# Minibinder mutations against a Deinococcus irradiatisoli rhodanese-like domain-containing protein

Target sequence: MRPEAATPPNTGPLDWGVLPDPNLLIVDLRAETLRGAEPLSALLPNPSRAVSLAEIEEGQHGLTPADGPLILICERGVRSTLAARFLRADGLEATAFPGGVPALKKT

Starting binder: SNFNVGEIKTFDDARKASKEMGDEELIEMAKYIRKNFPSKEIRRSFISLVRKTFEKRLEAAAA

Predicted complex (target, then binder):
């Protein structure tokens, strides 16, 4: 059961509608310093899990189909695009969020 | 494009082949290397090559 959507209201031309399902697991590829400085919990209602691109490339990510469809986020969108392709090749449903964390802040 | 991942035996093989691979072929090469190369250092070198090639293509496509 997910909580009532408490995400910020529309604040600009690119609002929360870009990620319409708040129950999707977000895979955060950013390094610990960036994750700590700007946690995804401050930007999105979605649950999140930190997994590096290196772990995904090596198949050491621990993600399974039971985790549901995955949204990957990084700083620019480039590494998340590659990570999503690796995860899809591992049989998972995975999509990169275009533009990375800066695109979230422009909403 | 014609690609045979089984012929990749060295880093030079991977580097040369990567120039002619499409995006899906790059991921297949990375999976092959992950599965078949026992040294973590060697795997990381090949995976880094795949990562750099893919990133270059994504940046070029965005331009």
């Amino acid at each position: 059961m997910r909580p009532e959507a408490a995400t910020p209201p529309n604040t600009g031309p690119l609002d929360w509608g870009v990620l319409p399902d708040p129950n999707l697991l977000i895979v955060d590829l950013r390094a610990e310093t960036l994750r700590g400085a700007e946690p995804l919990s401050a930007l999105l209602p979605n649950p999140s899990r930190a997994v590096s691109l290196a772990e995904i490339e090596e198949g050491q990510h621990g993600l399974t189909p039971a985790d549901g469809p995955l949204i990957l986020i990084c700083e620019r969108g480039v590494r998340s695009t590659l990570a999503a392709r690796f995860l899809r090749a591992d049989g998972l449903e995975a999509t990169a969020f275009p533009g990375g964390v800066p695109a979230l802040k422009k909403t | 494009s014609n690609f045979n991942v089984g012929e990749i035996k060295t880093f030079d093989d991977a580097r040369k082949a990567s120039k002619e691979m499409g995006d899906e072929e790059l991921i297949e090469m990375a999976k092959y290397i992950r599965k078949n190369f026992p040294s973590k250092e060697i795997r990381r070198s090949f995976i880094s090559l795949v990562r750099k090639t893919f990133e270059k293509r994504l940046e070029a496509a965005a331009a």

All structures and binding effects described here were computed, and none was measured.

## E55M

E55M was predicted to improve binding and became the running best. Glu55, in the binder's third helix, had rested against target Val78. Methionine kept that contact and also reached target Arg79 and Leu82. An uncharged side chain probably suited the nonpolar valine and leucine better than a carboxylate, which is costly to shield from water.

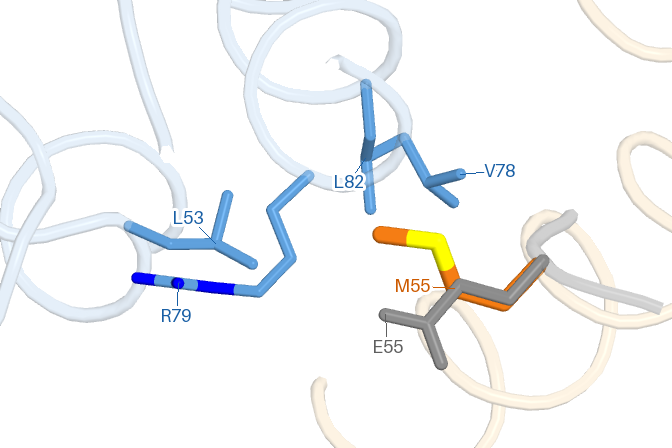
E55M beside target Leu53, Val78, Arg79 and Leu82, with the old side chain in gray, the new one in orange and target residues in blue. Here and below, any dashes link polar atoms that lie close in one sampled model; the text goes by what most predictions agree on, which may be fewer bonds.

## I27Y, R51W and F54K

Combining I27Y, R51W and F54K was computed to be strongly unfavorable. In the running best, Ile27 of the binder's second helix lay against target Arg85 and Phe86. On the third helix, Arg51 formed a salt bridge with target Glu57, and Phe54 covered target Thr81, Leu82 and Arg85. The variant could not be placed reliably, leaving its contacts unknown and the contribution of each mutation unresolved.

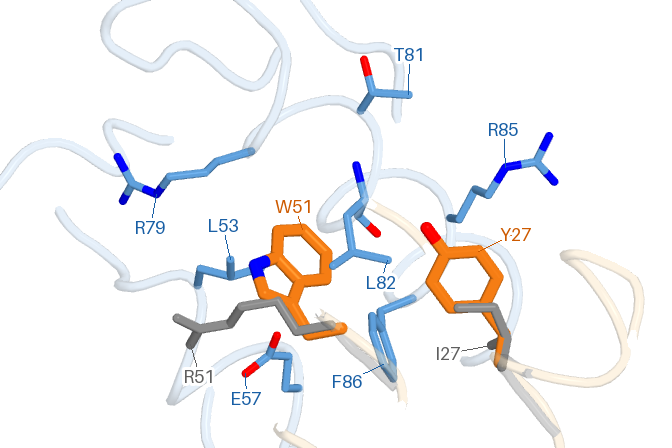
R51W and I27Y, overlaid on the earlier design's pose, near target Glu57, Leu82, Arg85 and Phe86.

## E24D and R51K

The E24D/R51K variant was inferior by the score, and its position on the target was uncertain. Binder Glu24 had paired with target Arg85, and binder Arg51 with target Glu57. Both mutations preserved charge, so a change in reach or hydrogen-bond geometry may have been responsible.

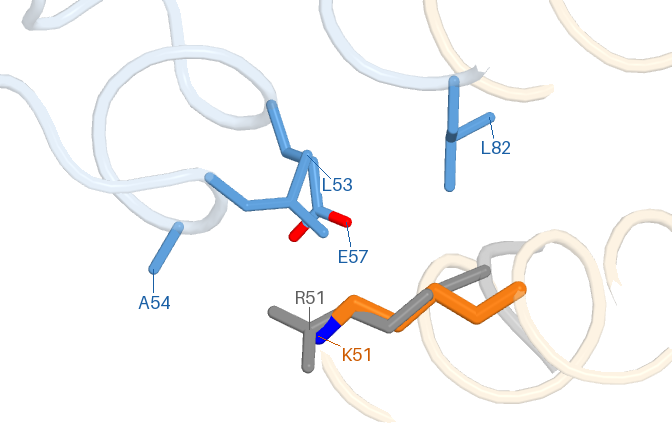
R51K with target Leu53, Ala54, Glu57 and Leu82.

## R51W

On its own, R51W was expected to hurt, and it was dropped. Tryptophan touched target Arg79 and Leu82 but gave up arginine's contact with Leu53 and salt bridge to Glu57. Binder Met55 also lost target Arg79 and Leu82, and binder Leu58 lost target Thr81. The bulky ring apparently disturbed its neighbors while leaving the acid without this partner.

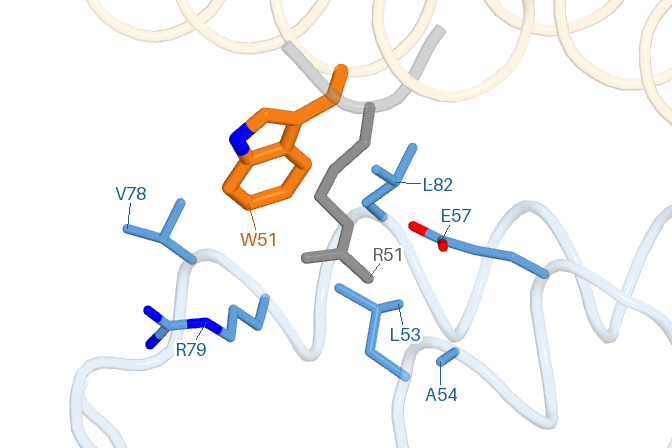
R51W among target Leu53, Glu57, Val78, Arg79 and Leu82.

## I47H and R51M

With I47H and R51M, the modelled interface deteriorated sharply. Binder Ile47 and Arg51, a helical turn apart, had both met target Glu57. No dependable arrangement emerged for the variant. Methionine could not have supplied arginine's salt bridge, a plausible cause, although histidine may also have contributed.

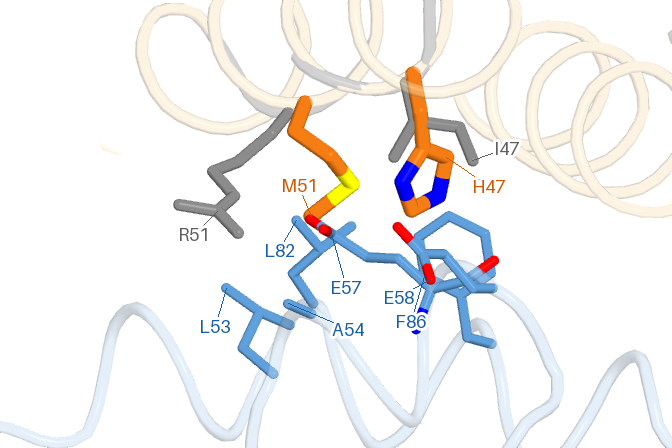
R51M and I47H, overlaid on the earlier design's pose, near target Leu53, Glu57, Glu58 and Leu82.

## R34K, V50A and L58F

Together, R34K, V50A and L58F were predicted to impair binding severely. Arg34, in the binder's second helix, had bridged to target Asp90 while lying along target Glu58 and Gly59. Binder Val50 had only grazed target Phe86, and binder Leu58 had met target Val78 and Thr81. The modelled placement was too uncertain to show which change mattered.

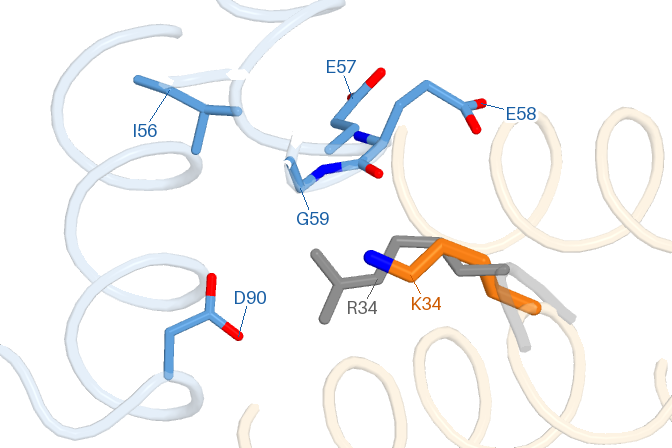
R34K with target Ile56, Glu57, Glu58, Gly59 and Asp90.

## K31M

K31M was computed to be favorable and joined Met55 in the running best. Lys31, on the binder's second helix, had touched target Ala89 and hydrogen-bonded to its backbone. Methionine gave up that bond but lay against target Phe86, Ala89 and Asp90. Covering the aromatic ring with a nonpolar chain probably outweighed the lost bond. Elsewhere, binder Arg51 no longer nestled against target Glu57, though their salt bridge remained.

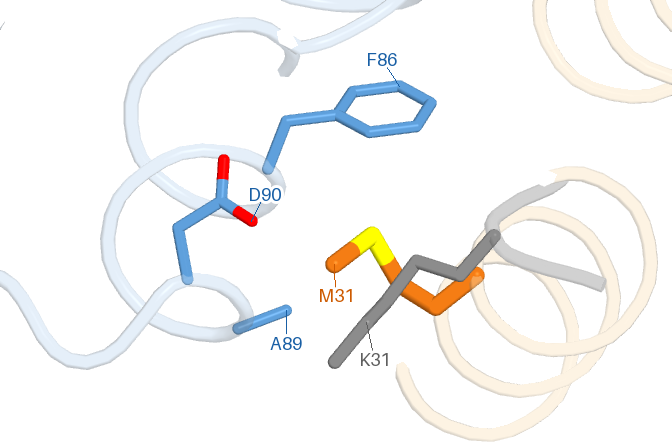
K31M beside target Phe86, Ala89 and Asp90.

## R34F and M55F

The modelled interface deteriorated with R34F and M55F. Binder Phe34 touched target Glu57 and Phe86, but arginine's hydrogen bonds to the backbone of target Ile56 and Glu57 disappeared, as did its salt bridge to Asp90. Binder Phe55 met the same residues as methionine had, and binder Arg51 settled against target Glu57 again. The polar losses made R34F the likelier cause, though this variant did not isolate it.

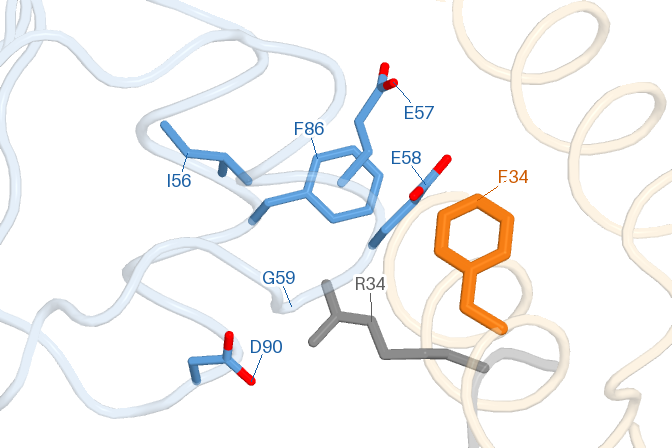
R34F near target Ile56, Glu57, Glu58, Phe86 and Asp90.

## I27M, A30D and I47V

The variant carrying I27M, A30D and I47V was far inferior by the score and had no trustworthy bound arrangement. Binder Ile27 and Ala30 had both contacted target Phe86, while binder Ile47 rested on target Glu57. Aspartate would have brought a charge against the aromatic ring, a plausible penalty that could not be separated from the other changes.

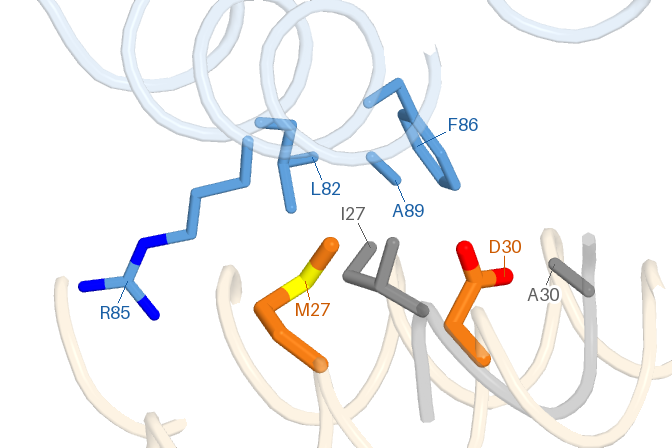
I27M and A30D with target Leu82, Arg85, Phe86 and Ala89.

## G22S and M55I

G22S with M55I was expected to help, and both were carried forward. Binder position 22, in a loop, made no persistent target contact as glycine or serine. Binder Ile55 retained target Val78 but not methionine's reach to Arg79 and Leu82, so the contacts did not explain the gain. The result suggested that nonpolar cover of Val78 might be enough at this position.

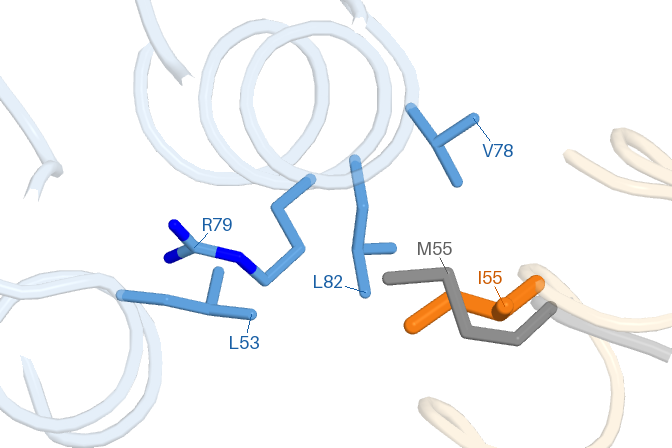
M55I beside target Leu53, Val78, Arg79 and Leu82.

## E24D and E28R

E24D and E28R left predicted binding about the same and were not kept. On the binder's second helix, Asp24 formed a salt bridge with target Arg85, which Glu24 had only brushed in the running best. Position 28 stayed off the interface. The tolerance of E24D here pointed toward R51K as the liability in their earlier pairing, although the background differed.

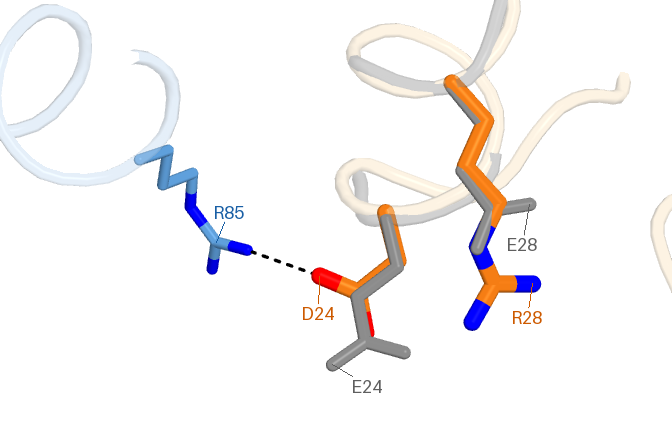
E24D and E28R with target Arg85.

## L58E

L58E was computed to be roughly neutral, so leucine stayed. Late in the binder's third helix, Leu58 had touched target Val78 and Thr81. Glutamate retained only Val78, and binder Met31 lost target Asp90. This position may have been exposed enough for the carboxylate to remain in water.

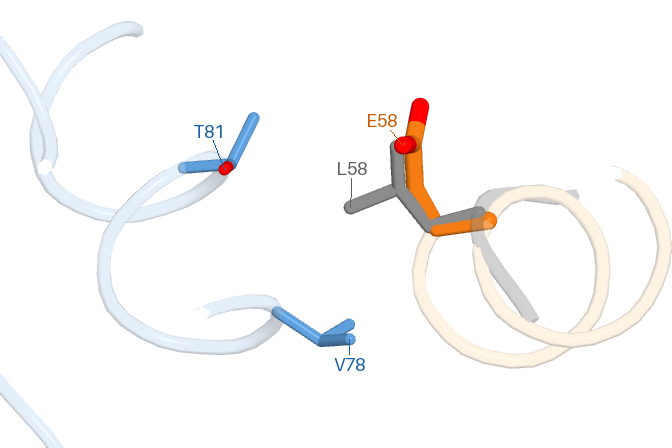
L58E next to target Val78 and Thr81.

## N4P

By the score, N4P was essentially level with the running best, and it was not retained. Neither asparagine nor proline at this loop position near the binder's N-terminus engaged the target consistently.

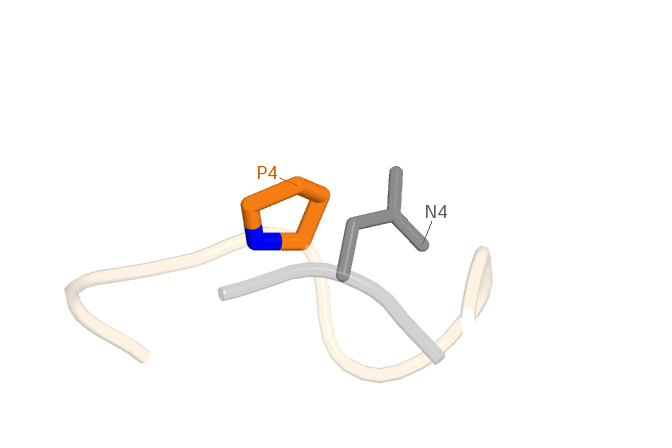
N4P, with no target residue close enough to be drawn.

## I33V, S48G and R57N

I33V, S48G and R57N were jointly predicted to improve binding and entered the running best. Position 33 in the binder's second helix and positions 48 and 57 in its third had no lasting target contacts before or after. Binder Met31 lost its contact with target Asp90. Nothing at the interface accounted for the gain, though a shift in helix packing was possible.

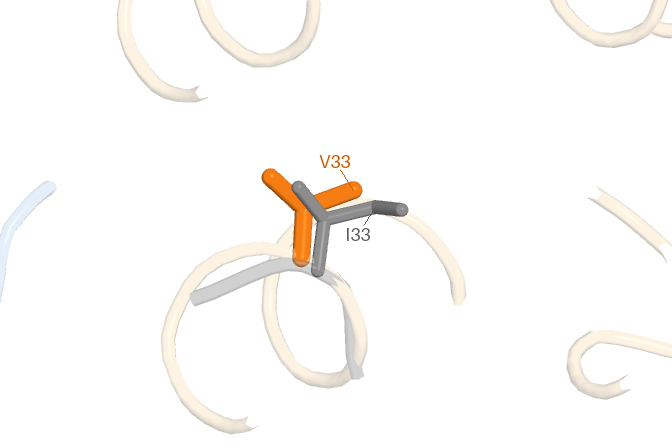
I33V, with no target residue within drawing range.

## A30Y and R34K

A30Y combined with R34K was expected to hurt greatly. Binder Tyr30 kept alanine's contact with target Phe86 and added a hydrogen bond to the backbone of target Glu57. Binder Lys34 preserved the salt bridge to target Asp90, but lost arginine's backbone bonds to target Ile56 and Glu57 and its contacts with Glu58 and Gly59. Binder Met31 also left target Phe86. Crowding by tyrosine, lysine's more limited hydrogen bonding, or both could have been responsible.

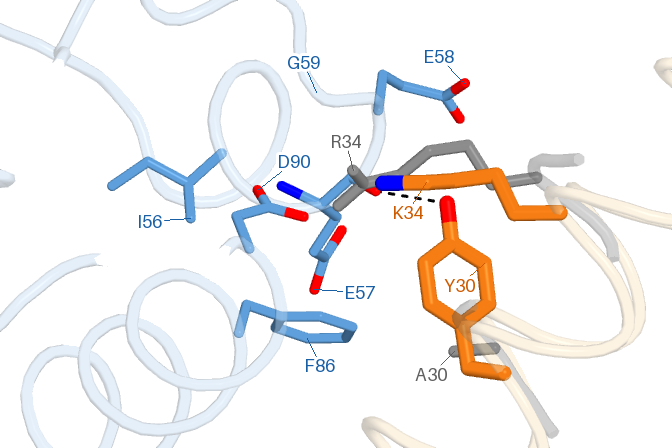
R34K and A30Y among target Ile56, Glu57, Glu58, Gly59, Phe86 and Asp90.

## D23A and R51N

The D23A/R51N pair was computed to be unfavorable. On the binder's second helix, Ala23 still touched target Arg85 but could not replace aspartate's salt bridge. Binder Asn51 kept target Leu82, lost Leu53 and exchanged arginine's salt bridge to Glu57 for a hydrogen bond. Binder Arg34 also slipped off target Gly59. Either lost charge pairing could have explained the decline.

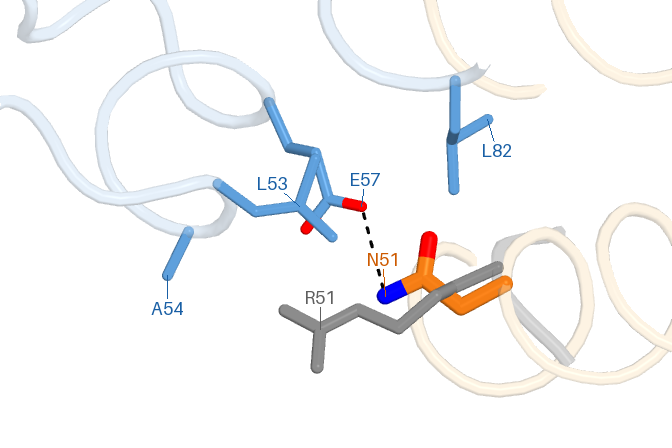
R51N with target Leu53, Ala54, Glu57 and Leu82.

## P38S and F46M

The P38S/F46M variant was superior by the score and became the running best. Neither binder position, 38 in a loop or 46 in the third helix, maintained contact with the target in either form. The contacts offered no explanation, and any effect through loop flexibility or internal packing remained conjecture.

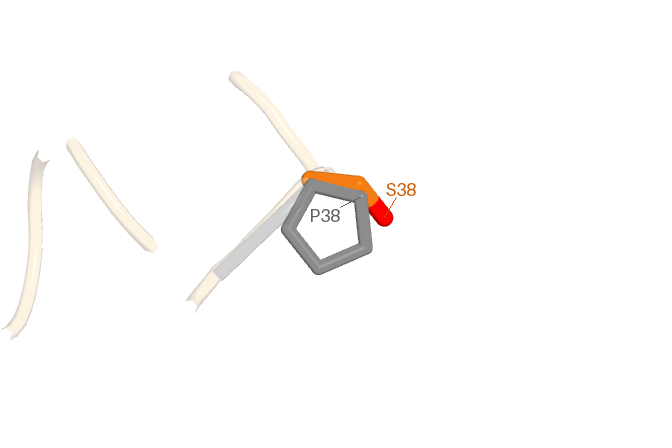
P38S, with no target residue near enough to be shown.

## R34N

R34N alone was predicted to impair binding heavily, and arginine was retained. Binder Asn34 still hydrogen-bonded to the backbone of target Glu57 and touched target Glu58. It lost the backbone bond to target Ile56, the contact with Gly59 and the salt bridge to Asp90. Binder Arg43 also lost its salt bridge to target Glu58. Consistent with the lysine and phenylalanine variants, this site appeared to need arginine's combination of length, charge and hydrogen-bond donors.

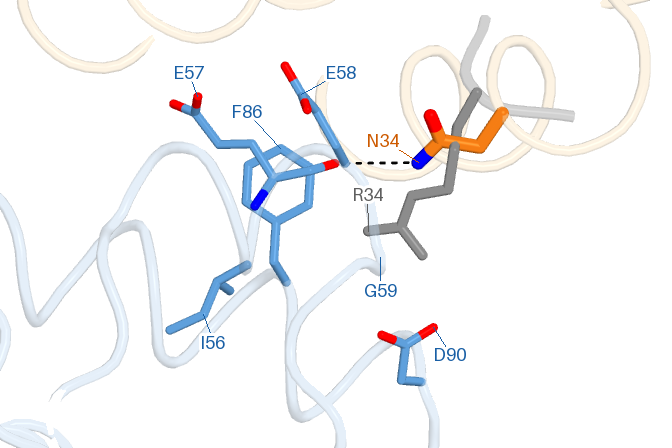
R34N near target Ile56, Glu57, Glu58, Gly59 and Asp90.

## The best design and what the predictions favored

The best design carried G22S, K31M, I33V, P38S, F46M, S48G, E55I and R57N. It was far superior to the start by the score, and its interface was modelled with confidence.

Final binder: SNFNVGEIKTFDDARKASKEMSDEELIEMAMYVRKNFSSKEIRRSMIGLVRKTFIKNLEAAAA

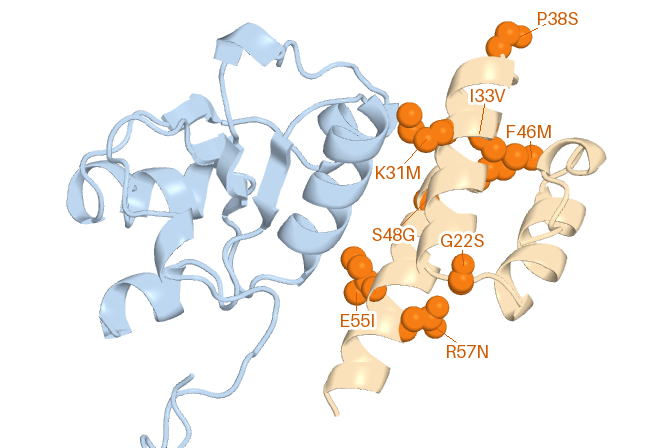
The final complex, with the target in pale blue, the binder in pale orange and side chains that differ from the start as orange spheres.

The predictions favored arginine at binder positions 34 and 51. Arg34 linked the backbone of target Ile56 and Glu57 to target Asp90. Arg51 paired with target Glu57 and lay over Leu53 and Leu82, despite the like charge of target Arg79 nearby. Every variant replacing either arginine fared worse, although only R34N and R51W were tested alone. Further salt bridges, not tested by mutation, joined binder Arg43 to target Glu58 and binder Glu59 to target Arg76.

Along the target helix running from Val78 to Asp90, the predictions favored nonpolar side chains. Binder Ile27, Ala30 and Met31 gathered around target Phe86, binder Phe54 covered target Thr81, Leu82 and Arg85, and methionine or isoleucine at binder position 55 covered target Val78. Binder position 58 tolerated glutamate, and several gains came from mutations away from the interface with no evident cause.

The predictions argued most clearly against giving up either arginine, even for lysine. They also argued against a bulky or acidic residue at binder position 30 and a charge at position 54, though that evidence came only from combined mutations.